Designing an antibody Fv against bacterial methylmalonyl-CoA epimerase

The target is a bacterial methylmalonyl-CoA epimerase, an enzyme that interconverts the two epimers of methylmalonyl-CoA. The modelled site spans several strands, along with neighbouring loops and a few helical residues.

Target sequence: MLALDHVGIAVRHLSDAARVYETLLGLTITERYELPAEGVRIAFVRSGAVDLEFLEPVGDGGPLATFLATRGPGLHHVAFRVPDLKAALAAAVAGGATPVEPAPRRGARGSLIAFLHPSTAGGVLVELVER

Starting Fv: VH: QVQLVQSGAEVKKPGASVKVSCKASGYTFTDHGLNWMRQAPGQGLEWMGWINPNNGKATYADKFQGRVTFTLDTSISTAYMELSRLRSDDTAVYYCARDFDELGSSTPDKWGQGTLVTVSS VL: DVVMTQSPLSLPVTLGQPASISCRSSQSLLSGFGKNYLHWYLQKPGQSPQLLIYLASNRAWGVPDRFSGSGSGTDFTLKISRVEAEDVGVYYCMQNLYLLDTFGQGTKLEIK

Computed backbone of the complex, before any changes:
Amino acid sequence: MLALDHVGIAVRHLSDAARVYETLLGLTITERYELPAEGVRIAFVRSGAVDLEFLEPVGDGGPLATFLATRGPGLHHVAFRVPDLKAALAAAVAGGATPVEPAPRRGARGSLIAFLHPSTAGGVLVELVER
Amino acid sequence: QVQLVQSGAEVKKPGASVKVSCKASGYTFTDHGLNWMRQAPGQGLEWMGWINPNNGKATYADKFQGRVTFTLDTSISTAYMELSRLRSDDTAVYYCARDFDELGSSTPDKWGQGTLVTVSS
Amino acid sequence: DVVMTQSPLSLPVTLGQPASISCRSSQSLLSGFGKNYLHWYLQKPGQSPQLLIYLASNRAWGVPDRFSGSGSGTDFTLKISRVEAEDVGVYYCMQNLYLLDTFGQGTKLEIK
């Protein structure tokens, strides 16, 4: 059984997420990052064993800004933890999933990651993370 | 002051094994993946593989699959690379390097000083 | 494996003049998310490699602004606007979009 690792949520401003998740729901922002070359600010909230990853665009021109312009704020991606990413990706592709990138690559915190295109997951970007 | 300090130079005969250590300090060891590279004398850099410090699972370049093993001792923030069945063309400087996770790049930014391994009969 | 091809392999430059190094990849390094997983390193004589540029165009911490990276897909360029004596060494491009990282063969920059 795959565990949910985190959920990515696009927001116009991180303060919108703070209002809802900290003020209204009593959760705690545990980390913040500014990544200007990626065009994003990020905040994490721990909810039980799962992180919520809030994504605010910096500037007008990146993929996250395009997401917000076309779809508005909301769920951006879901990430599932897998014990063996190469095997999990191969099984997903054999089952008809389309990867977004040609191969697994290294991700944050010593992870290995891959993404499944939303067209094969009911409109949701799915991340597989090995960590 | 991130540091990766490697074990000292070694001289080996063909057919032997070598184990190079890499001790990390100045950061949380389990927050960054660790790479191993080598560089033969007068030659370019060659990636050998990478290890996840959280679960100890390694990815090896095809060329080294079956001859190299990466291990960790997280209690002392130390990684090890063991290369077996040494040949003269394994003579190289071996480097460890941690991944830099800024901007999702996951590229080696801090490198150890290198360990010269000489394989000669 | 993704093959990374640098040119020139030897680059003599007069102090204070610009320098340019080309890197070509056998596969596109532009991810489905719009990032180019191409990085540049400098190995000064007798030293370990140091990161100069990551994700094609971002300078690593402490790297002078005379270094710039550009390009997308399969063709990338590192530029030094005015070469200084401390820039001597071997420059490598590297990709990590594909699981098995690969380096270019290196470009040796020398002062003539």

Nothing here is measured in an experiment: both the structures and the binding effects are computational predictions. Numbering is sequential along each chain and follows no antibody scheme. Antibody residues are marked VH or VL, and unmarked residues belong to the target. Each design is built from, and compared with, the best design so far.

The first design changes VH Asp99 to Gly in CDR-H3. The starting Fv has no reliable pose on the target, so the aspartate has no contacts to describe. The mutation is predicted to impair binding. The pose remains uncertain, leaving no structural explanation, and the starting Fv is kept.

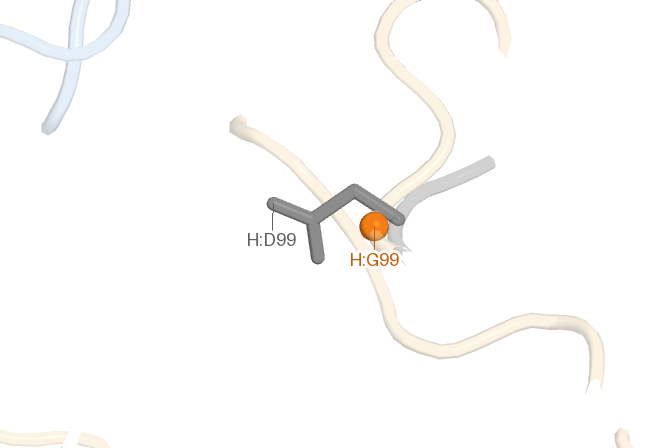
VH Asp99 to Gly, with the old binder laid onto the new pose, the old residue in gray and the new in orange; target residues, blue in close-ups, are too distant to appear. Here and below, any dashes link polar atoms that lie close in one sampled model; the description keeps to bonds found in a majority of the models.

Next, VH Leu103 to Phe in CDR-H3 is paired with VL Asp101 to Ala in CDR-L3, again with no dependable contacts for the old residues. This design ranks lower and is dropped. It cannot be placed with confidence either, and the two effects cannot be separated.

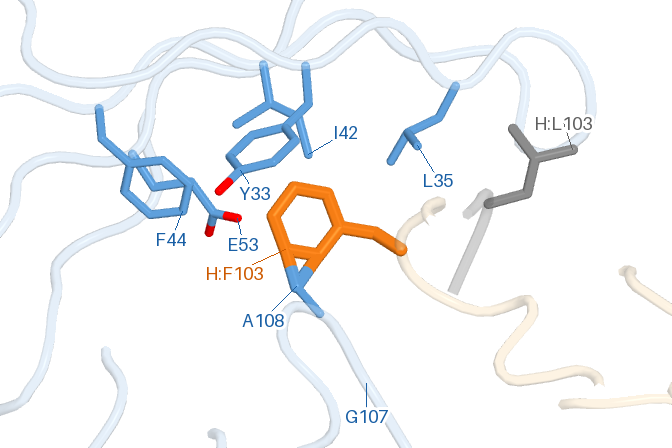
VH Leu103 to Phe, shown with target Tyr33, Leu35, Ile42, Phe44 and Glu53.

VH Ser106 to Thr adds a methyl group to a CDR-H3 residue whose partners are unknown. Computed binding is essentially unchanged. The pose is still unresolved, and serine stays.

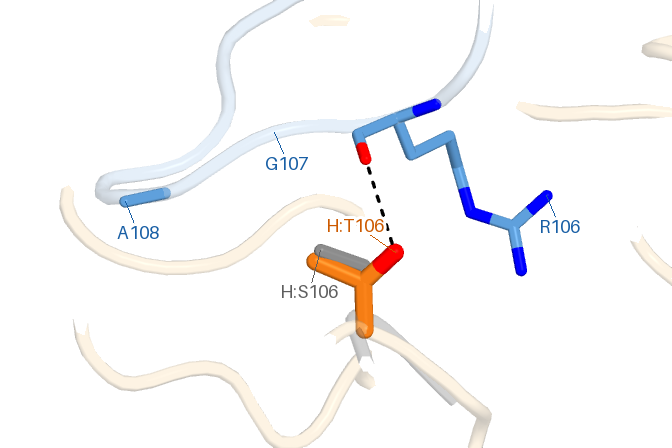
VH Ser106 to Thr beside target Arg106, Gly107 and Ala108.

VH Gly104 to Tyr puts an aromatic ring at a CDR-H3 position with no side chain and no assignable contacts. The predicted effect is positive, making this the best design so far. There is now a credible pose, in which the tyrosine rests against Ile113 and Phe115 while its backbone hydrogen bonds to Arg105. The ring probably anchors the loop on this hydrophobic patch, and replacing glycine may also reduce loop flexibility.

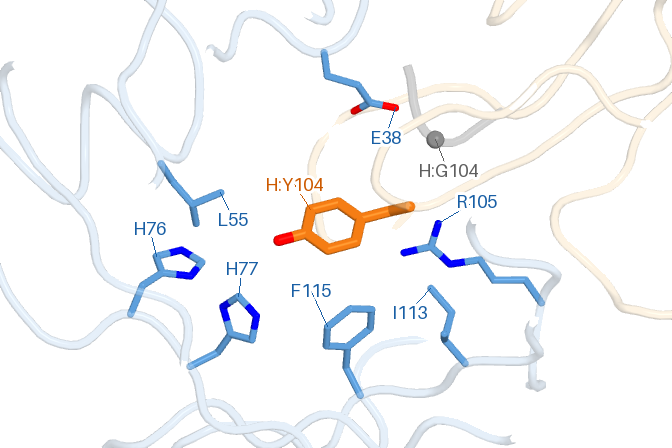
VH Gly104 to Tyr among target His76, His77, Arg105, Ile113 and Phe115.

On that background comes VH Ser105 to Asp. The serine only grazes Glu38, Arg105, Arg106 and Gly107. The design ranks about level and is not adopted. The aspartate forms a salt bridge with Arg105 but also sits near the negative Glu38, so attraction and repulsion may cancel, although contacts shift elsewhere too.

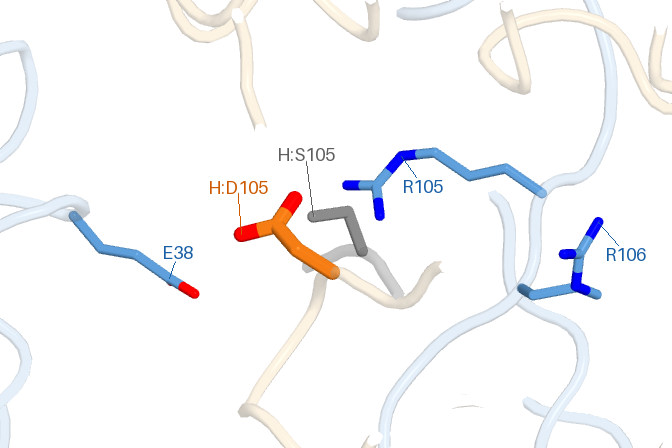
VH Ser105 to Asp with target Glu38, Arg105 and Arg106.

In CDR-H1, VH Asp31 to Gln removes a charge from a residue that just reaches Arg109 and Gly110. The predicted effect is neutral, so aspartate stays. Glutamine makes the same marginal contact, suggesting that this position contributes little with either residue.

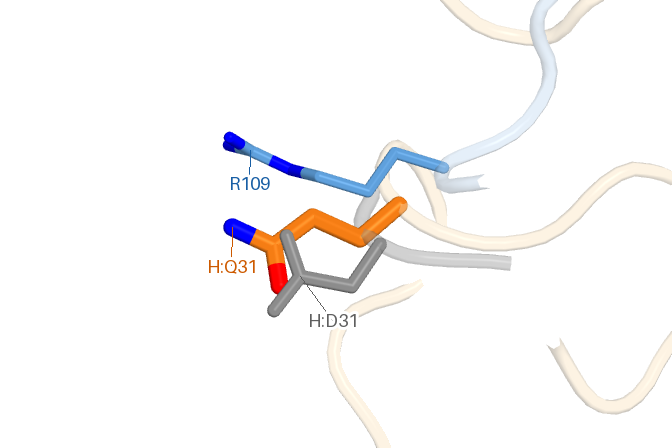
VH Asp31 to Gln near target Arg109.

VL Asp101 to Phe replaces a CDR-L3 residue that forms a salt bridge with Arg106. Computed binding goes down sharply, and the mutation is discarded. The Fv no longer has a reliable pose. A likely reason is that Arg106 loses a countercharge and meets a bulky, nonpolar ring instead.

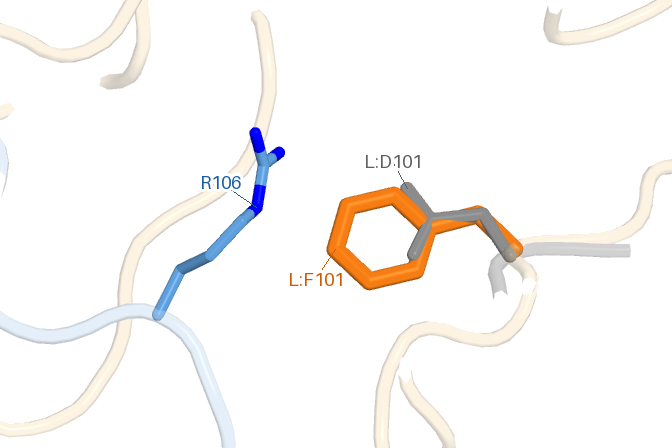
VL Asp101 to Phe with target Arg106.

The next design combines VH Ser106 to His with VL Phe33 to Tyr in CDR-L1. The serine hydrogen bonds to the Gly107 backbone, and the phenylalanine lies against Phe115 and Leu125. The pair scores far below the best design so far and is rejected. No trustworthy pose remains. Histidine might crowd a close backbone contact, or the tyrosine hydroxyl might suit the hydrophobic patch poorly, but neither can be singled out.

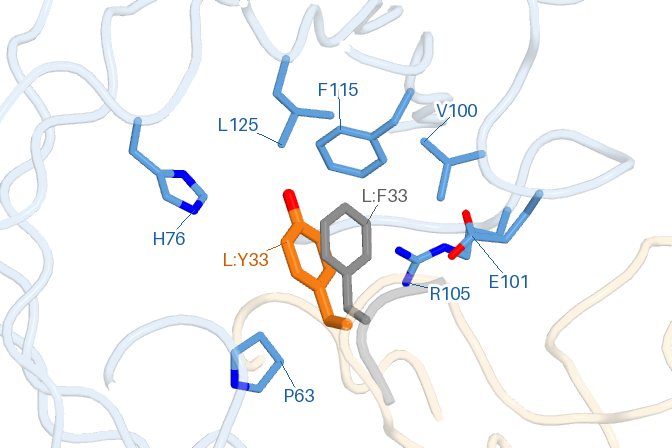
VL Phe33 to Tyr, with the variant laid onto the earlier design's pose, near target His76, Val100, Phe115 and Leu125.

VH Asn35 to Arg alters a CDR-H1 residue that hydrogen bonds to Arg106. It is predicted to impair binding severely, so asparagine is retained. The pose again becomes uncertain, plausibly because a long, positive side chain both crowds and repels the target arginine.

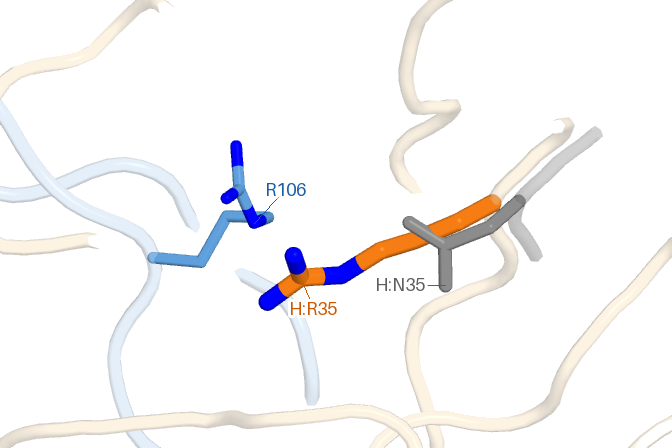
VH Asn35 to Arg with target Arg106.

VH Ser105 to Tyr revisits the serine that lightly contacts Glu38 and Arg105 through Gly107. Computed binding holds about steady, and the mutation is not carried forward. The ring lies against Ala37 and Glu38, while VH Glu102 loses its contact with Glu38 and gains a backbone hydrogen bond to Ala108. The loop appears to trade contacts without a net benefit.

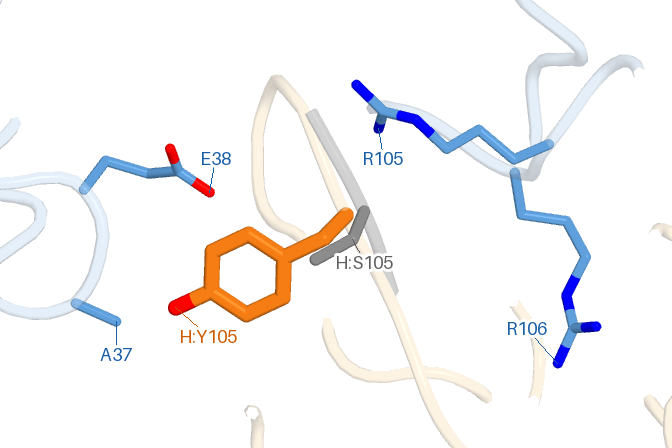
VH Ser105 to Tyr beside target Ala37, Glu38, Arg105 and Arg106.

VH Glu102 to Leu in CDR-H3 comes together with VL Tyr37 to Gln in CDR-L1. The glutamate presses against the similarly charged Glu38, and the tyrosine both contacts and hydrogen bonds to Arg105. This design ranks higher, and both mutations are kept. Leucine retains the Glu38 contact, whereas glutamine hardly reaches Arg105. Glu38 also gains a hydrogen bond with the backbone of VH Leu103 and a contact with VL Leu55. Relief of charge repulsion is a reasonable explanation, though neither mutation is tested alone.

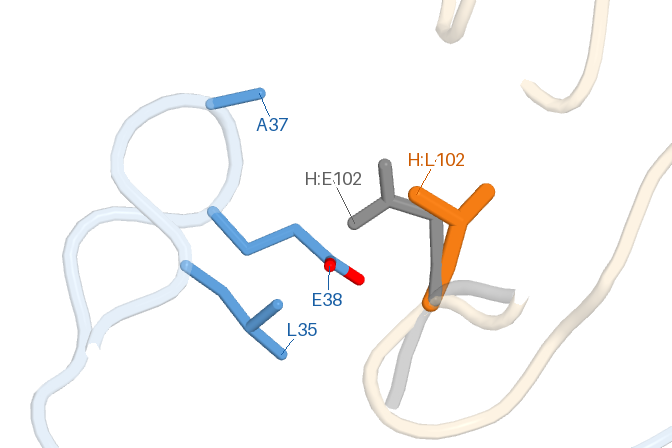
VH Glu102 to Leu near target Leu35, Ala37 and Glu38.

VL Leu97 to Met changes a CDR-L3 residue that sits against target Glu101. The mutation is predicted to improve binding and joins the best design so far. Methionine touches the same residue, while VH Leu102, VH Leu103 and VL Tyr98 lose packing against Glu38, Ile42 and Pro102, respectively. The contacts do not explain this gain.

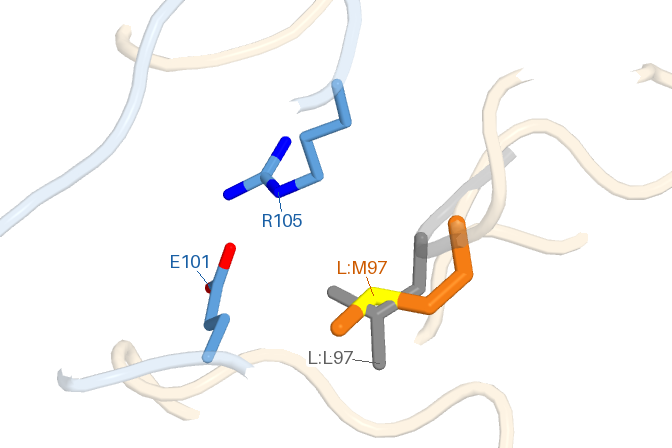
VL Leu97 to Met with target Glu101 and Arg105.

Another pair is VH Asp101 to Glu in CDR-H3 and VL Leu99 to Ser in CDR-L3. The aspartate contacts Ala108 and Arg109 and hydrogen bonds to the Arg109 backbone, while the leucine rests on Pro104 and Arg105. The predicted effect is negative, and neither is kept. Glutamate preserves the aspartate's contacts, but serine has only a backbone hydrogen bond to Pro104 in place of the leucine's packing. That lost packing may outweigh contacts regained elsewhere, although the longer glutamate could also carry a cost.

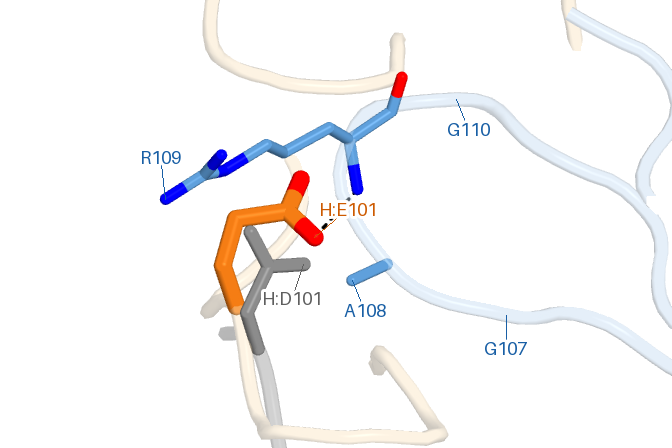
VH Asp101 to Glu alongside target Gly107, Ala108, Arg109 and Gly110.

VH Leu103 to Phe now returns, this time with VL Asn58 to Ile in CDR-L2. The leucine touches Leu35 and hydrogen bonds through its backbone to Glu38, and the asparagine touches Ala37. Computed binding goes up, and both mutations carry forward. Phenylalanine keeps the backbone bond and settles against Val40, Ile42 and Leu55, while isoleucine covers Ala37 and Glu38. Among other shifts, VH Tyr104 gains a hydrogen bond to His6 and VH Lys57 a salt bridge to Asp84.

Better filling of a hydrophobic patch is a likely contributor, but the credit belongs to the pair. The earlier, lower-ranking design with this phenylalanine lacks both VH Tyr104 and VL Asp101, which may account for the difference.

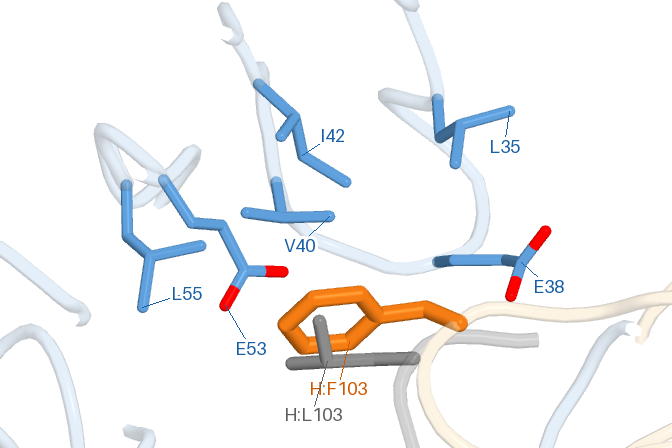
VH Leu103 to Phe among target Leu35, Glu38, Val40, Ile42 and Leu55.

VH Tyr104 to Trp enlarges the neighbouring ring. The tyrosine hydrogen bonds to His6, Glu53 and His77 and lies against Glu53, Ile113 and Phe115, with a backbone bond to Arg105. The design scores below the best design so far, so tyrosine stays. Tryptophan keeps the backbone bond and contacts His77 and Phe115, but the other hydrogen bonds vanish. This pocket seems to favor a ring tipped with a hydroxyl that can reach its polar residues.

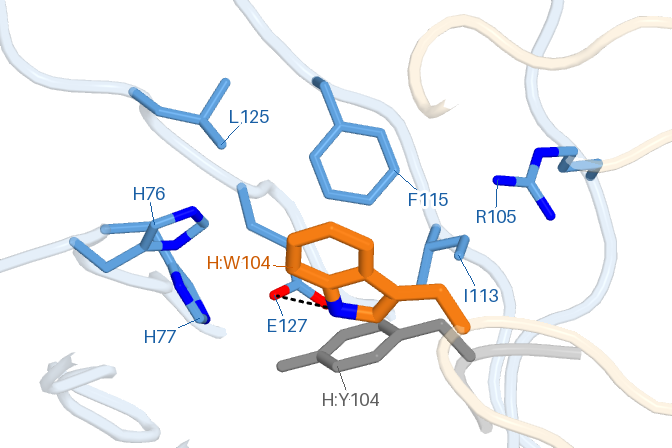
VH Tyr104 to Trp with target His77, Arg105, Ile113, Phe115 and Glu127.

VH Phe103 to Ile is combined with VL Gln37 to Tyr. The phenylalanine contacts Val40, Ile42 and Leu55 and has its backbone bond to Glu38, while the glutamine only brushes Arg105. This design ranks far lower and is dropped. Isoleucine keeps the backbone bond and touches Glu38 and Val40, but misses Ile42 and Leu55. The restored tyrosine contacts Arg105 without its earlier hydrogen bond, and VH Tyr104 loses its bond to His6 and its packing against Glu53. A more loosely seated CDR-H3 may be the cause, with either mutation contributing.

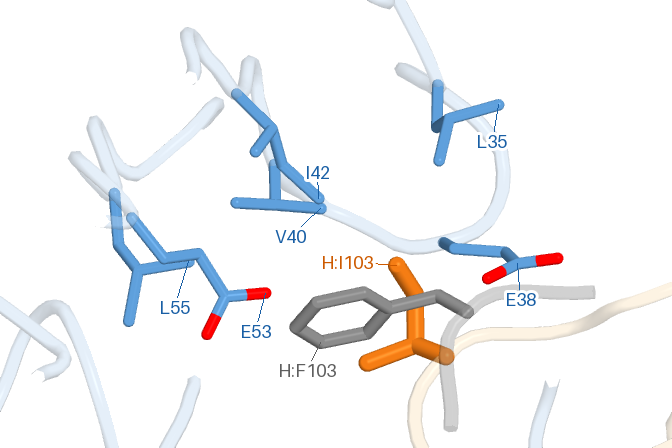
VH Phe103 to Ile near target Glu38, Val40, Ile42, Glu53 and Leu55.

The best design overall carries VH Glu102 to Leu, VH Leu103 to Phe, VH Gly104 to Tyr, VL Tyr37 to Gln, VL Asn58 to Ile and VL Leu97 to Met. It ranks far above the starting Fv, and its interface is predicted with confidence.

Its sequence: VH: QVQLVQSGAEVKKPGASVKVSCKASGYTFTDHGLNWMRQAPGQGLEWMGWINPNNGKATYADKFQGRVTFTLDTSISTAYMELSRLRSDDTAVYYCARDFDLFYSSTPDKWGQGTLVTVSS VL: DVVMTQSPLSLPVTLGQPASISCRSSQSLLSGFGKNQLHWYLQKPGQSPQLLIYLASIRAWGVPDRFSGSGSGTDFTLKISRVEAEDVGVYYCMQNMYLLDTFGQGTKLEIK

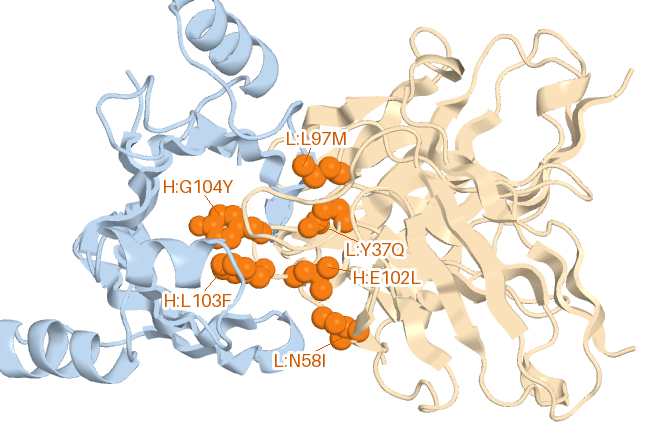
The whole final complex, with the target in pale blue, the Fv in pale orange and side chains that differ from the start as orange spheres.

For this target, the predictions favor an interface built around two aromatic residues in CDR-H3. Tyrosine at VH 104 has the most direct support, combining packing against Ile113 and Phe115 with hydrogen bonds to His6, Glu53 and His77. Phenylalanine at VH 103 covers Val40, Ile42 and Leu55, and nonpolar side chains at VH 102 and VL 58 sit against Glu38, though the evidence for these three comes from paired mutations. Methionine is preferred to leucine at VL 97 for reasons that remain unclear.

The predictions also favor an acidic, polar setting for target Arg106, supplied by VH Asp99, VL Asp101 and VH Asn35. With less certainty, they support keeping the small VH Ser106 and the hydrophobic VL Phe33 and VL Leu99, while VH 31 and VH 105 tolerate the substitutions tried. The changes they argue against are adding positive charge or removing an acid beside Arg106, swapping VH Tyr104 for tryptophan and, more tentatively, shrinking VH Phe103 or placing an uncompensated negative charge next to Glu38.